# Point mutations in a minibinder against ribosomal protein bL21

A proline, set in a loop between an asparagine and a tyrosine, was the most distinctive residue of the site addressed on bacterial large ribosomal subunit protein bL21. The rest of the site lay mostly on strands. All structures and binding outcomes described here were computed, and none was measured.

Target sequence: MYAVVETGGKQYKVAKSEIILVERLKAKEGAEVKLSKVLLAKEGNTTHIGNPYLKGSHVVCDVLGSARGDKVIAYKYKKRKSEKKKIGHRQDFTKLKVKEIEIAE

Starting minibinder, 94 residues: SDDSEEFIETIRQYLRLLEFLIQNKSEKEDFEIVMEAIAKVLRSAGKKVKPSFFGNKLTLQVKVDDDYVYIEINLDKPVDFEKIFKRLEKVVRQ

Folding the sequences together gives this model.
């Protein structure tokens, strides 16, 4: 059984007991969060599709903490010089453990 | 906003889902289910729509007046979802 959820403008495939990294949420480590934008859920051979969200459905997660993604290194090329400038972008993520997928029916 | 904008936004969300499922190599049945969902939105917008799923091609045949518009996703090639969205948007607005 899995679901596809949307949070922070991005989509994630989630299953019970999986750990996922999502766009930063305003939630503290140890908190419980519910992801309510469920686009699709597959339960055995049955696929539930939302319009576009499955109303009343949600994914319950425990917040495990914050995580950092790898720095995105951008090079600025100046054609008259062989000078490389590293510009680091830090992307903050929230680490979630999927506890339960609740499909409304 | 008007009803057309609601249909167009729903189609955008379904296309994002379809793109995600394709990138994650989901089963073709799931692609077909999303294509059927898009067909339902088009029908709600007053269009006559016939989906057709053969091999690696997912096609919507949409009747516009006395003509047909064919919107095809070929899974054997990279899919240009922006182009597909623009074609669906045009159909909804017609």

In the starting model, binder helix 1 lay across the site. Its T10, Q13 and Y14 met target P52, with Y14 also reaching I49 and G50, while L17 and F20 covered the strand surface around target V4. Binder E27, in a loop, and D30, in helix 2, formed salt bridges with target K42, and binder I33 and V34 rested against target I49. Each variant was made from, and compared with, the baseline, meaning the best design up to that point.

## 1. F20I

Modeling suggested that, upon F20I, the binder gained considerable affinity for the target. The phenylalanine in helix 1 had spread over target V4, Q11, Y12 and K13, whereas isoleucine touched only V4 and Q11. Binder Q13 and L17 gained backbone hydrogen bonds involving target Q11, and binder L21 reached target Y2, although L17 lost target L39. The more compact side chain probably let the helix settle against the strands. This variant became the baseline.

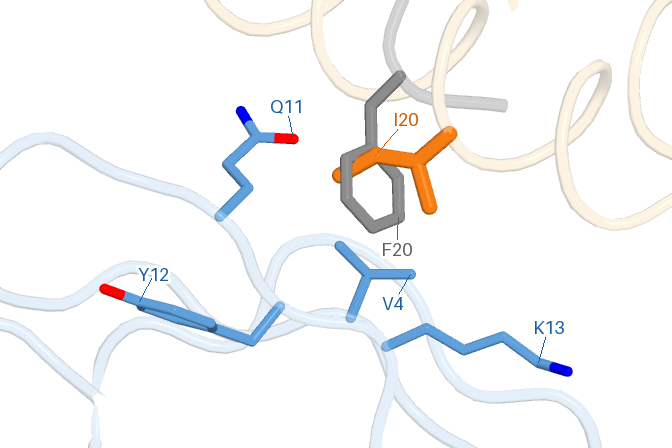
F20I beside target V4, Q11, Y12 and K13, with the old side chain in gray, the new one in orange and target residues in blue. In every panel, a dashed line is a polar contact in that particular model; the text goes by what most predictions agree on, which may be fewer bonds.

## 2. Y14H

The predicted binding call for Y14H was a large loss. Tyrosine at this helix 1 position had lain against target I49 and P52 and hydrogen-bonded to the G50 backbone; histidine kept only I49. A few contacts appeared elsewhere, but the backbone hydrogen bonds with target Q11 disappeared, as did the bond from binder Q13 to target Y53. The smaller ring apparently could not span the target loop, and Y14 was kept.

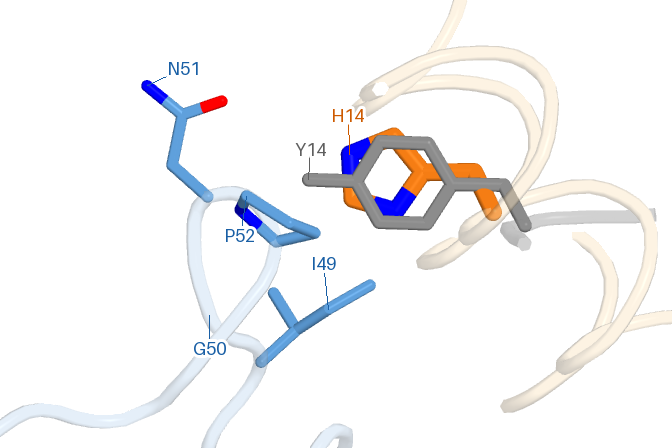
Y14H with target I49, G50, N51 and P52.

## 3. Q23E

After Q23E, the binder was expected to have about the same affinity as the baseline. Neither glutamine nor glutamate at this helix 1 position made a lasting contact with the target, so the added negative charge presumably had little to act on. The mutation was not carried forward.

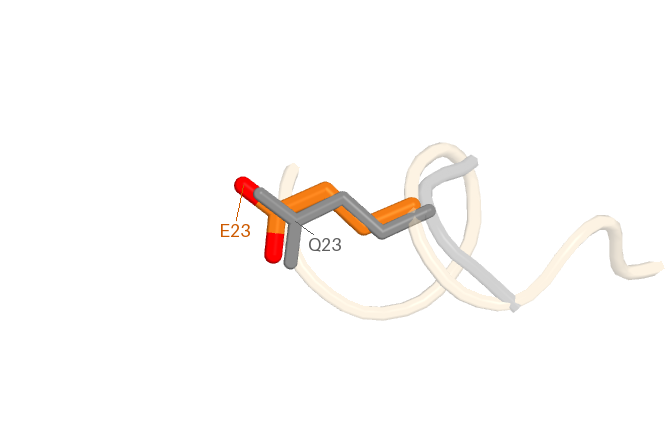
Q23E, with no target residue near enough to be drawn.

## 4. L17T

Relative to the baseline, L17T seemed to leave predicted complex formation essentially unaffected. Threonine preserved the leucine's contacts with target V4 and L40 and the backbone hydrogen bond with Q11. It added another hydrogen bond to Q11, while binder I20 lost touch with target V4. The polar gain may have offset the smaller nonpolar surface. L17 stayed in the baseline.

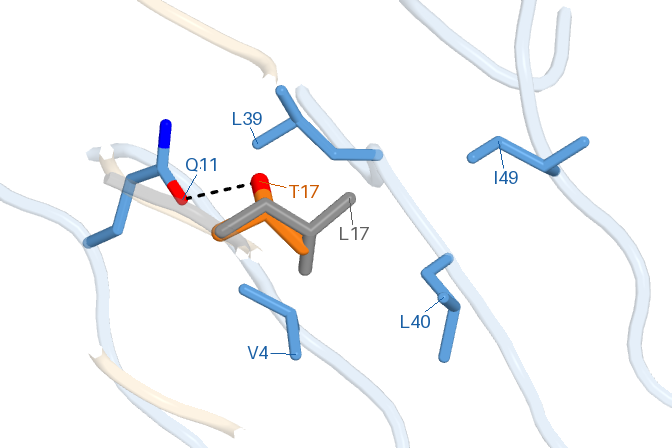
L17T among target V4, Q11, L39, L40 and I49.

## 5. D30R

With D30R, predicted binding went down sharply. The aspartate in helix 2 had formed a salt bridge with target K42 and a hydrogen bond with T47. The variant could not be placed reliably on the target, so its contacts were unknown. Putting a long, positive side chain opposite a lysine would plausibly turn attraction into repulsion. D30 was retained.

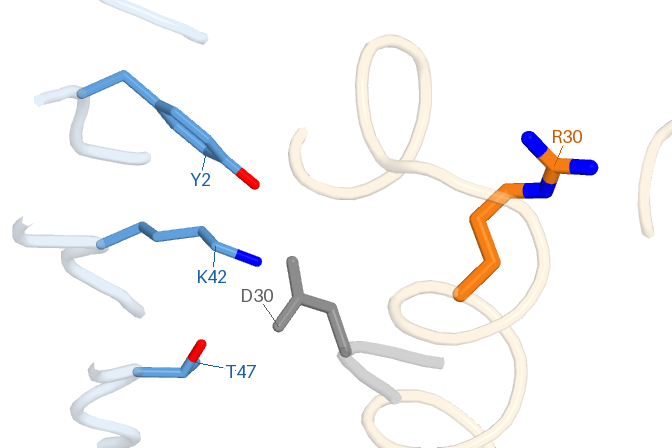
D30R laid onto the earlier design's pose, with target Y2, K42 and T47.

## 6. I20M

I20M left modeled affinity diminished versus the baseline. Methionine kept target V4 and Q11 and extended to Y12 and K13, recovering the footprint of the original phenylalanine, while binder V34 lost target I49. Both longer side chains thus touched more of the target yet fared worse than isoleucine, suggesting that a compact fit mattered more than reach. I20 remained.

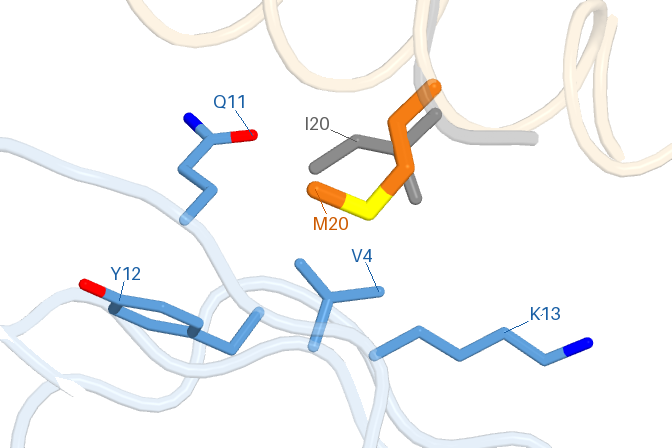
I20M with target V4, Q11, Y12 and K13.

## 7. Y14N

Modeling suggested that, upon Y14N, the binder lost much of its affinity. Asparagine only grazed target I49 and G50, giving up the tyrosine's contact with P52 and its bond to the G50 backbone. Binder R16 gained a hydrogen bond to target Q11, and binder L17 and A37 met target I49. As with histidine, however, the backbone bonds with target Q11 and the bond to target Y53 were lost. A short amide seemed a poor substitute for the long aromatic side chain, and the baseline stood.

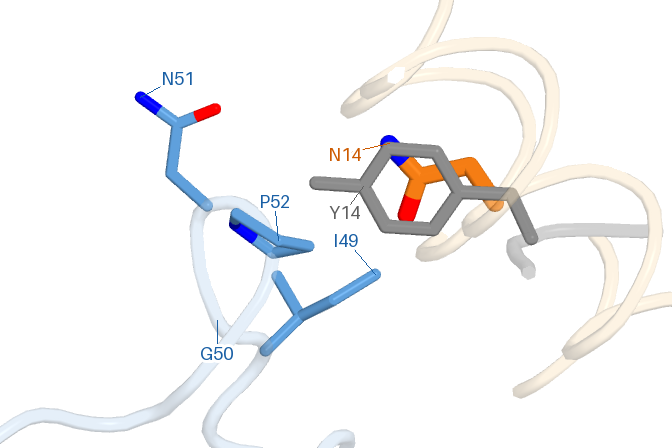
Y14N beside target I49, G50, N51 and P52.

## 8. Q13I

The computed binding call for Q13I was no appreciable change. The glutamine in helix 1 had hydrogen-bonded to target E6 and Y53. Isoleucine gave up those bonds, kept the P52 contact and the backbone bond with Q11, and added contact with target L39. Nonpolar packing may have compensated for the polar losses. The mutation was not adopted.

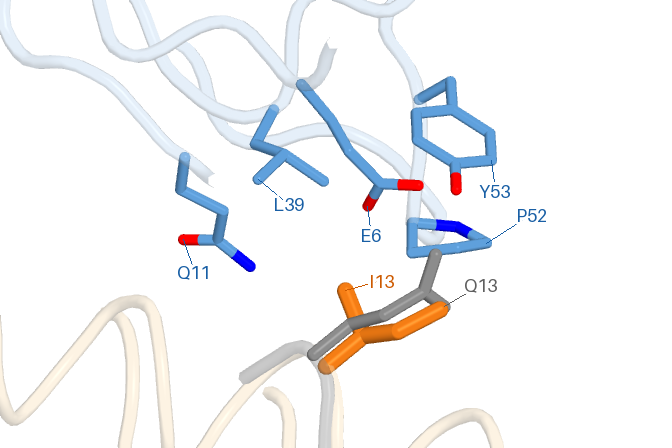
Q13I with target E6, Q11, L39, P52 and Y53.

## 9. Q13K

After Q13K, the binder showed a predicted gain in affinity over the baseline. Lysine replaced the glutamine's hydrogen bond to target E6 with a salt bridge and added packing against Y53. It preserved the hydrogen bond to Y53, the P52 contact and the backbone bond with Q11. A flexible hydrocarbon chain ending in a positive charge appeared well suited to passing the rings and reaching the glutamate. F20I/Q13K became the baseline.

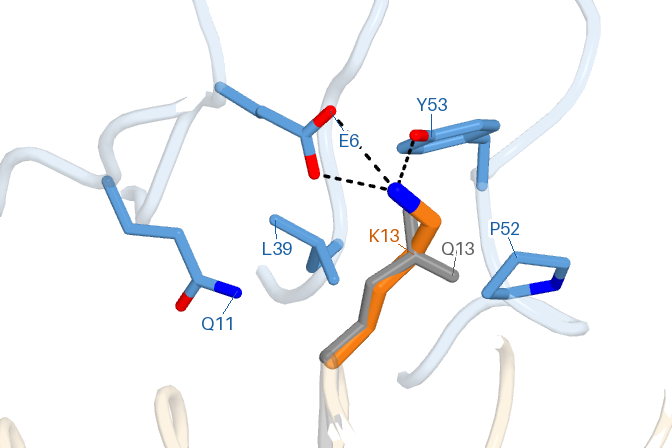
Q13K among target E6, Q11, L39, P52 and Y53.

## 10. I33V

Relative to the baseline, I33V appeared to make little difference to modeled complex formation. Valine in helix 2 touched target T47 and I49 just as isoleucine had, suggesting that the extra carbon contributed little. I33 was kept.

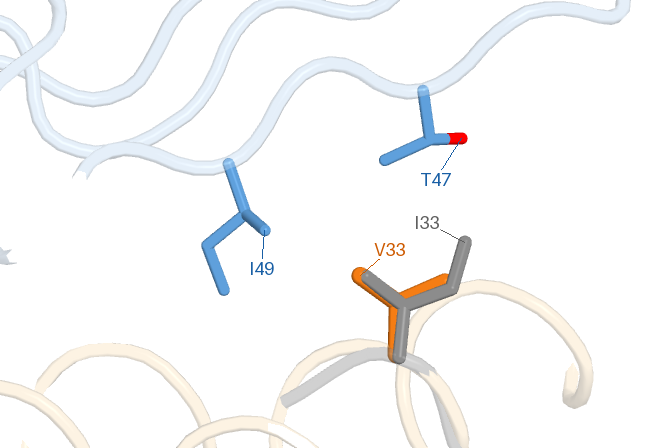
I33V against target T47 and I49.

## 11. N24V

With N24V, predicted binding went down. The asparagine in helix 1 had touched only target K13; valine also reached V4 and Q11, and the binder shifted on the target. Binder K13 lost its salt bridge with target E6, its backbone bond with Q11 and its hydrogen bond to Y53. New contacts with target N51 and L39 apparently did not make up for this. The nonpolar side chain may have drawn the helix out of its favored position, and N24 was retained.

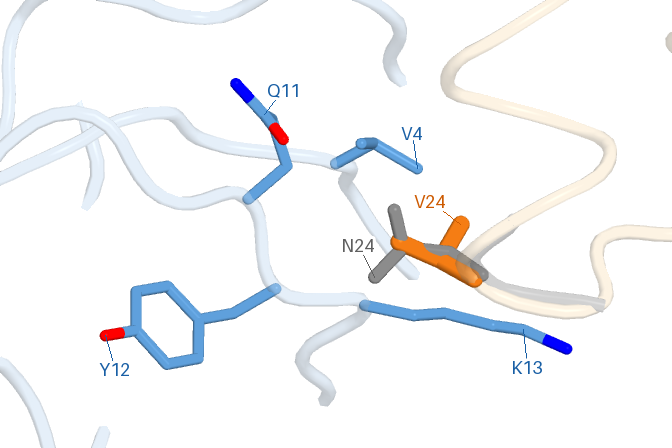
N24V with target V4, Q11, Y12 and K13, the old binder laid onto the new pose.

## 12. Y14T

For Y14T, computed affinity was lower than the baseline's. Threonine made no persistent target contact, forfeiting the tyrosine's hold on I49, P52 and the G50 backbone, although binder L17 picked up target I49. It was probably too short to reach the loop. The contacts did not establish why the loss was milder than with histidine or asparagine. Y14 stayed.

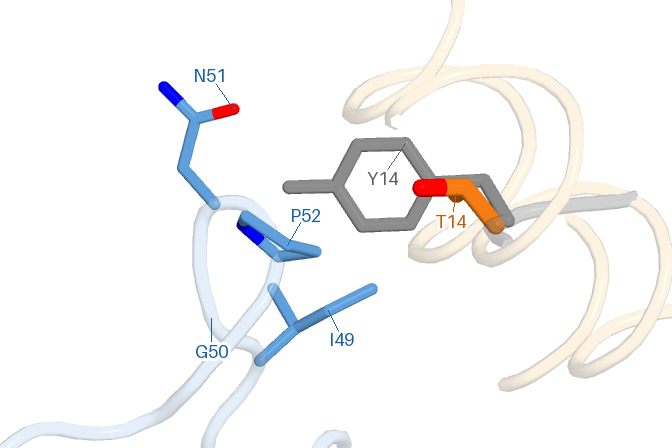
Y14T with target I49, G50, N51 and P52.

## 13. L17N

Modeling suggested that, upon L17N, affinity fell steeply. Asparagine kept target V4 and the backbone bond with Q11 but lost L40. Threonine, which had been tolerated, retained L40 and added a bond to Q11. This comparison suggested that a polar group was acceptable here provided some nonpolar surface still covered the V4 and L40 patch. The baseline was unchanged.

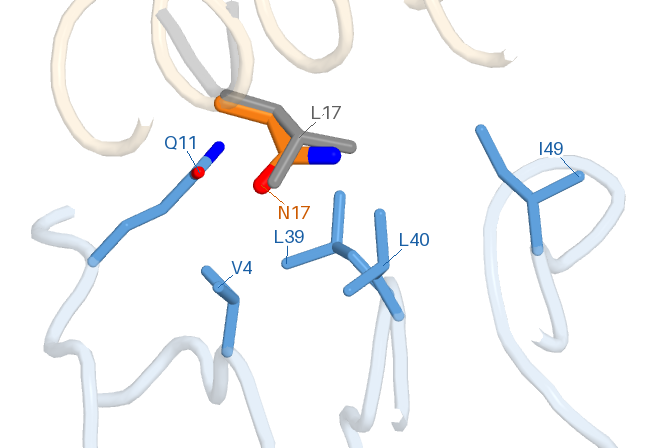
L17N beside target V4, Q11, L39, L40 and I49.

## 14. Y14V

The predicted binding call for Y14V was a large loss. The modeling gave no dependable arrangement of the complex, so new contacts could not be assigned. Valine lacked both the length and the hydroxyl with which tyrosine had engaged target I49, P52 and the G50 backbone, and nonpolar character alone seemed insufficient. The mutation was discarded.

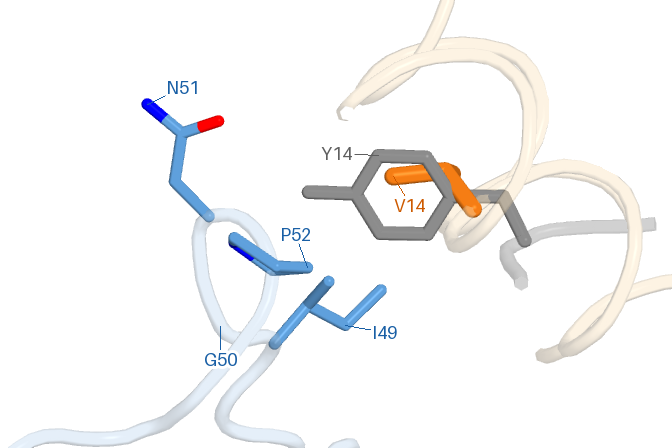
Y14V near target I49, G50, N51 and P52.

## 15. K13Y

After K13Y, the binder was expected to show far lower affinity than the baseline. Of the lysine's target partners, tyrosine kept only P52, losing E6, Q11 and Y53. Binder L17 also lost its backbone bond with target Q11, while gaining L39, and binder Y14 made new contacts with target G50 and N51. Because isoleucine had matched glutamine without bonding to E6, lost charge was probably only part of the cause; the bulky ring may also have unseated the helix. Binder K13 was kept.

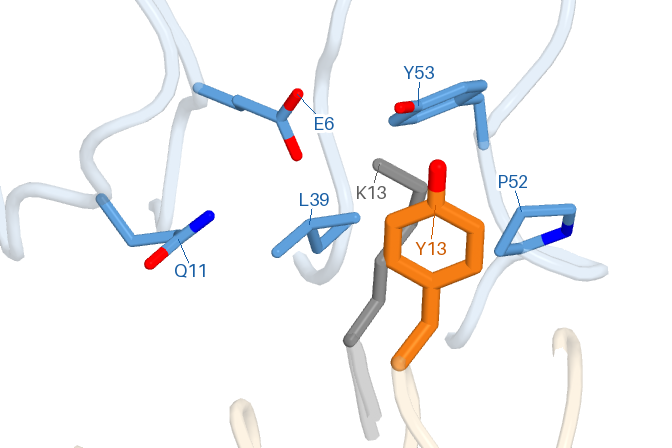
K13Y with target E6, Q11, L39, P52 and Y53.

## 16. A37V

Relative to the baseline, A37V seemed to disfavor complex formation in the model. The alanine in helix 2 had only brushed target I49. Valine made fuller contact with it, but binder K13 no longer packed against target Y53. The added bulk may have nudged the binder out of place, and branched valine also suits a helix less well than alanine. A37 remained.

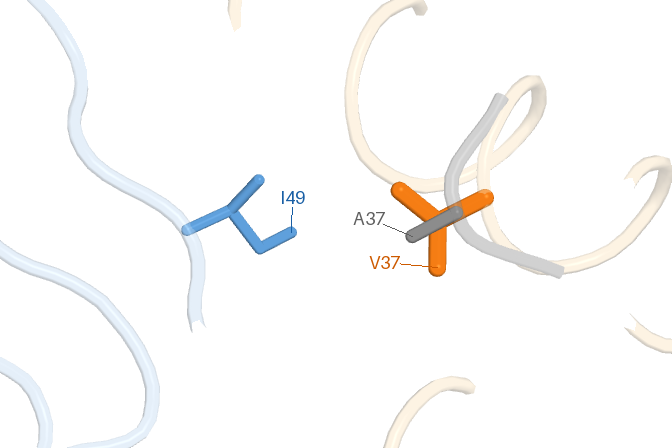
A37V next to target I49.

## 17. A37L

With A37L, predicted binding went down markedly. The alanine had sat at the edge of contact with target I49, and with leucine no trustworthy placement of the binder emerged. The loss grew with size from valine to leucine, consistent with limited room at this position. The mutation was not carried forward.

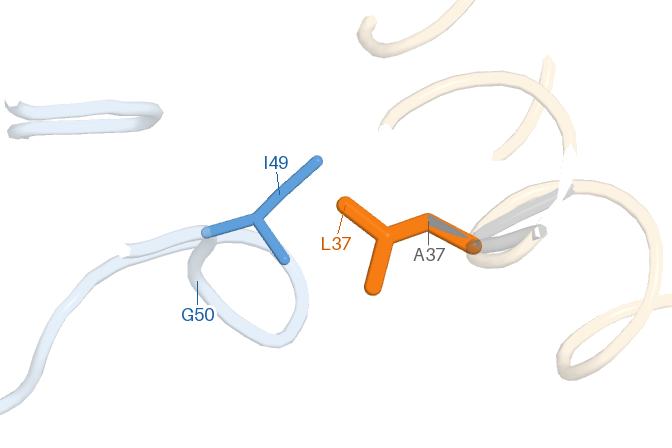
A37L laid onto the earlier design's pose, with target I49 and G50.

## The best design and the target's preferences

The best design overall was F20I/Q13K. It was predicted to bind far better than the starting minibinder, and its interface was modeled with confidence.

Final sequence: SDDSEEFIETIRKYLRLLEILIQNKSEKEDFEIVMEAIAKVLRSAGKKVKPSFFGNKLTLQVKVDDDYVYIEINLDKPVDFEKIFKRLEKVVRQ

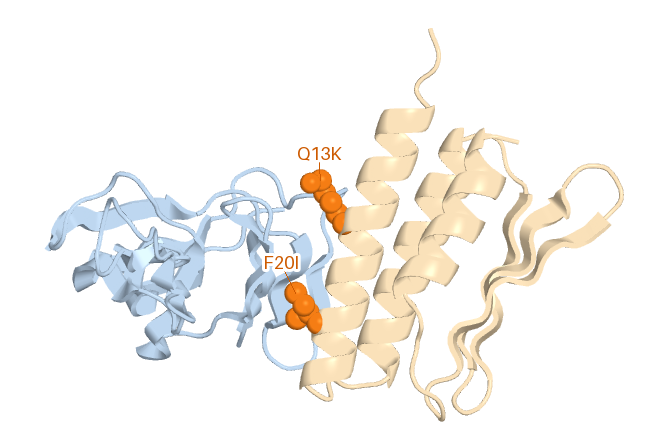
The final complex, with the target in pale blue, the binder in pale orange and the side chains that differ from the start as orange spheres.

Along binder helix 1, the predictions favored tyrosine at position 14, covering target I49 and P52 and bonding to the G50 backbone; every replacement tried was worse. They favored lysine at position 13, pairing with target E6 beside Y53. Position 17 suited a side chain that covered target V4 and L40, either leucine or threonine, and position 20 suited compact isoleucine against target V4 and Q11. Backbone hydrogen bonds with target Q11 accompanied the better designs.

In helix 2, the predictions favored aspartate at position 30, facing target K42 alongside the untested binder E27. Isoleucine or valine served at position 33 against target T47 and I49, and position 37 was best left as alanine. Position 23, away from the target, accepted either glutamine or glutamate.

The predictions disfavored arginine opposite target K42, tyrosine at binder position 13, smaller residues at 14, asparagine at 17, longer side chains at 20, valine at 24 and added bulk at 37. Side chains that reached more of the target repeatedly lowered predicted affinity when contacts elsewhere were lost, so the modeled site rewarded those that fitted while leaving the rest of the interface seated.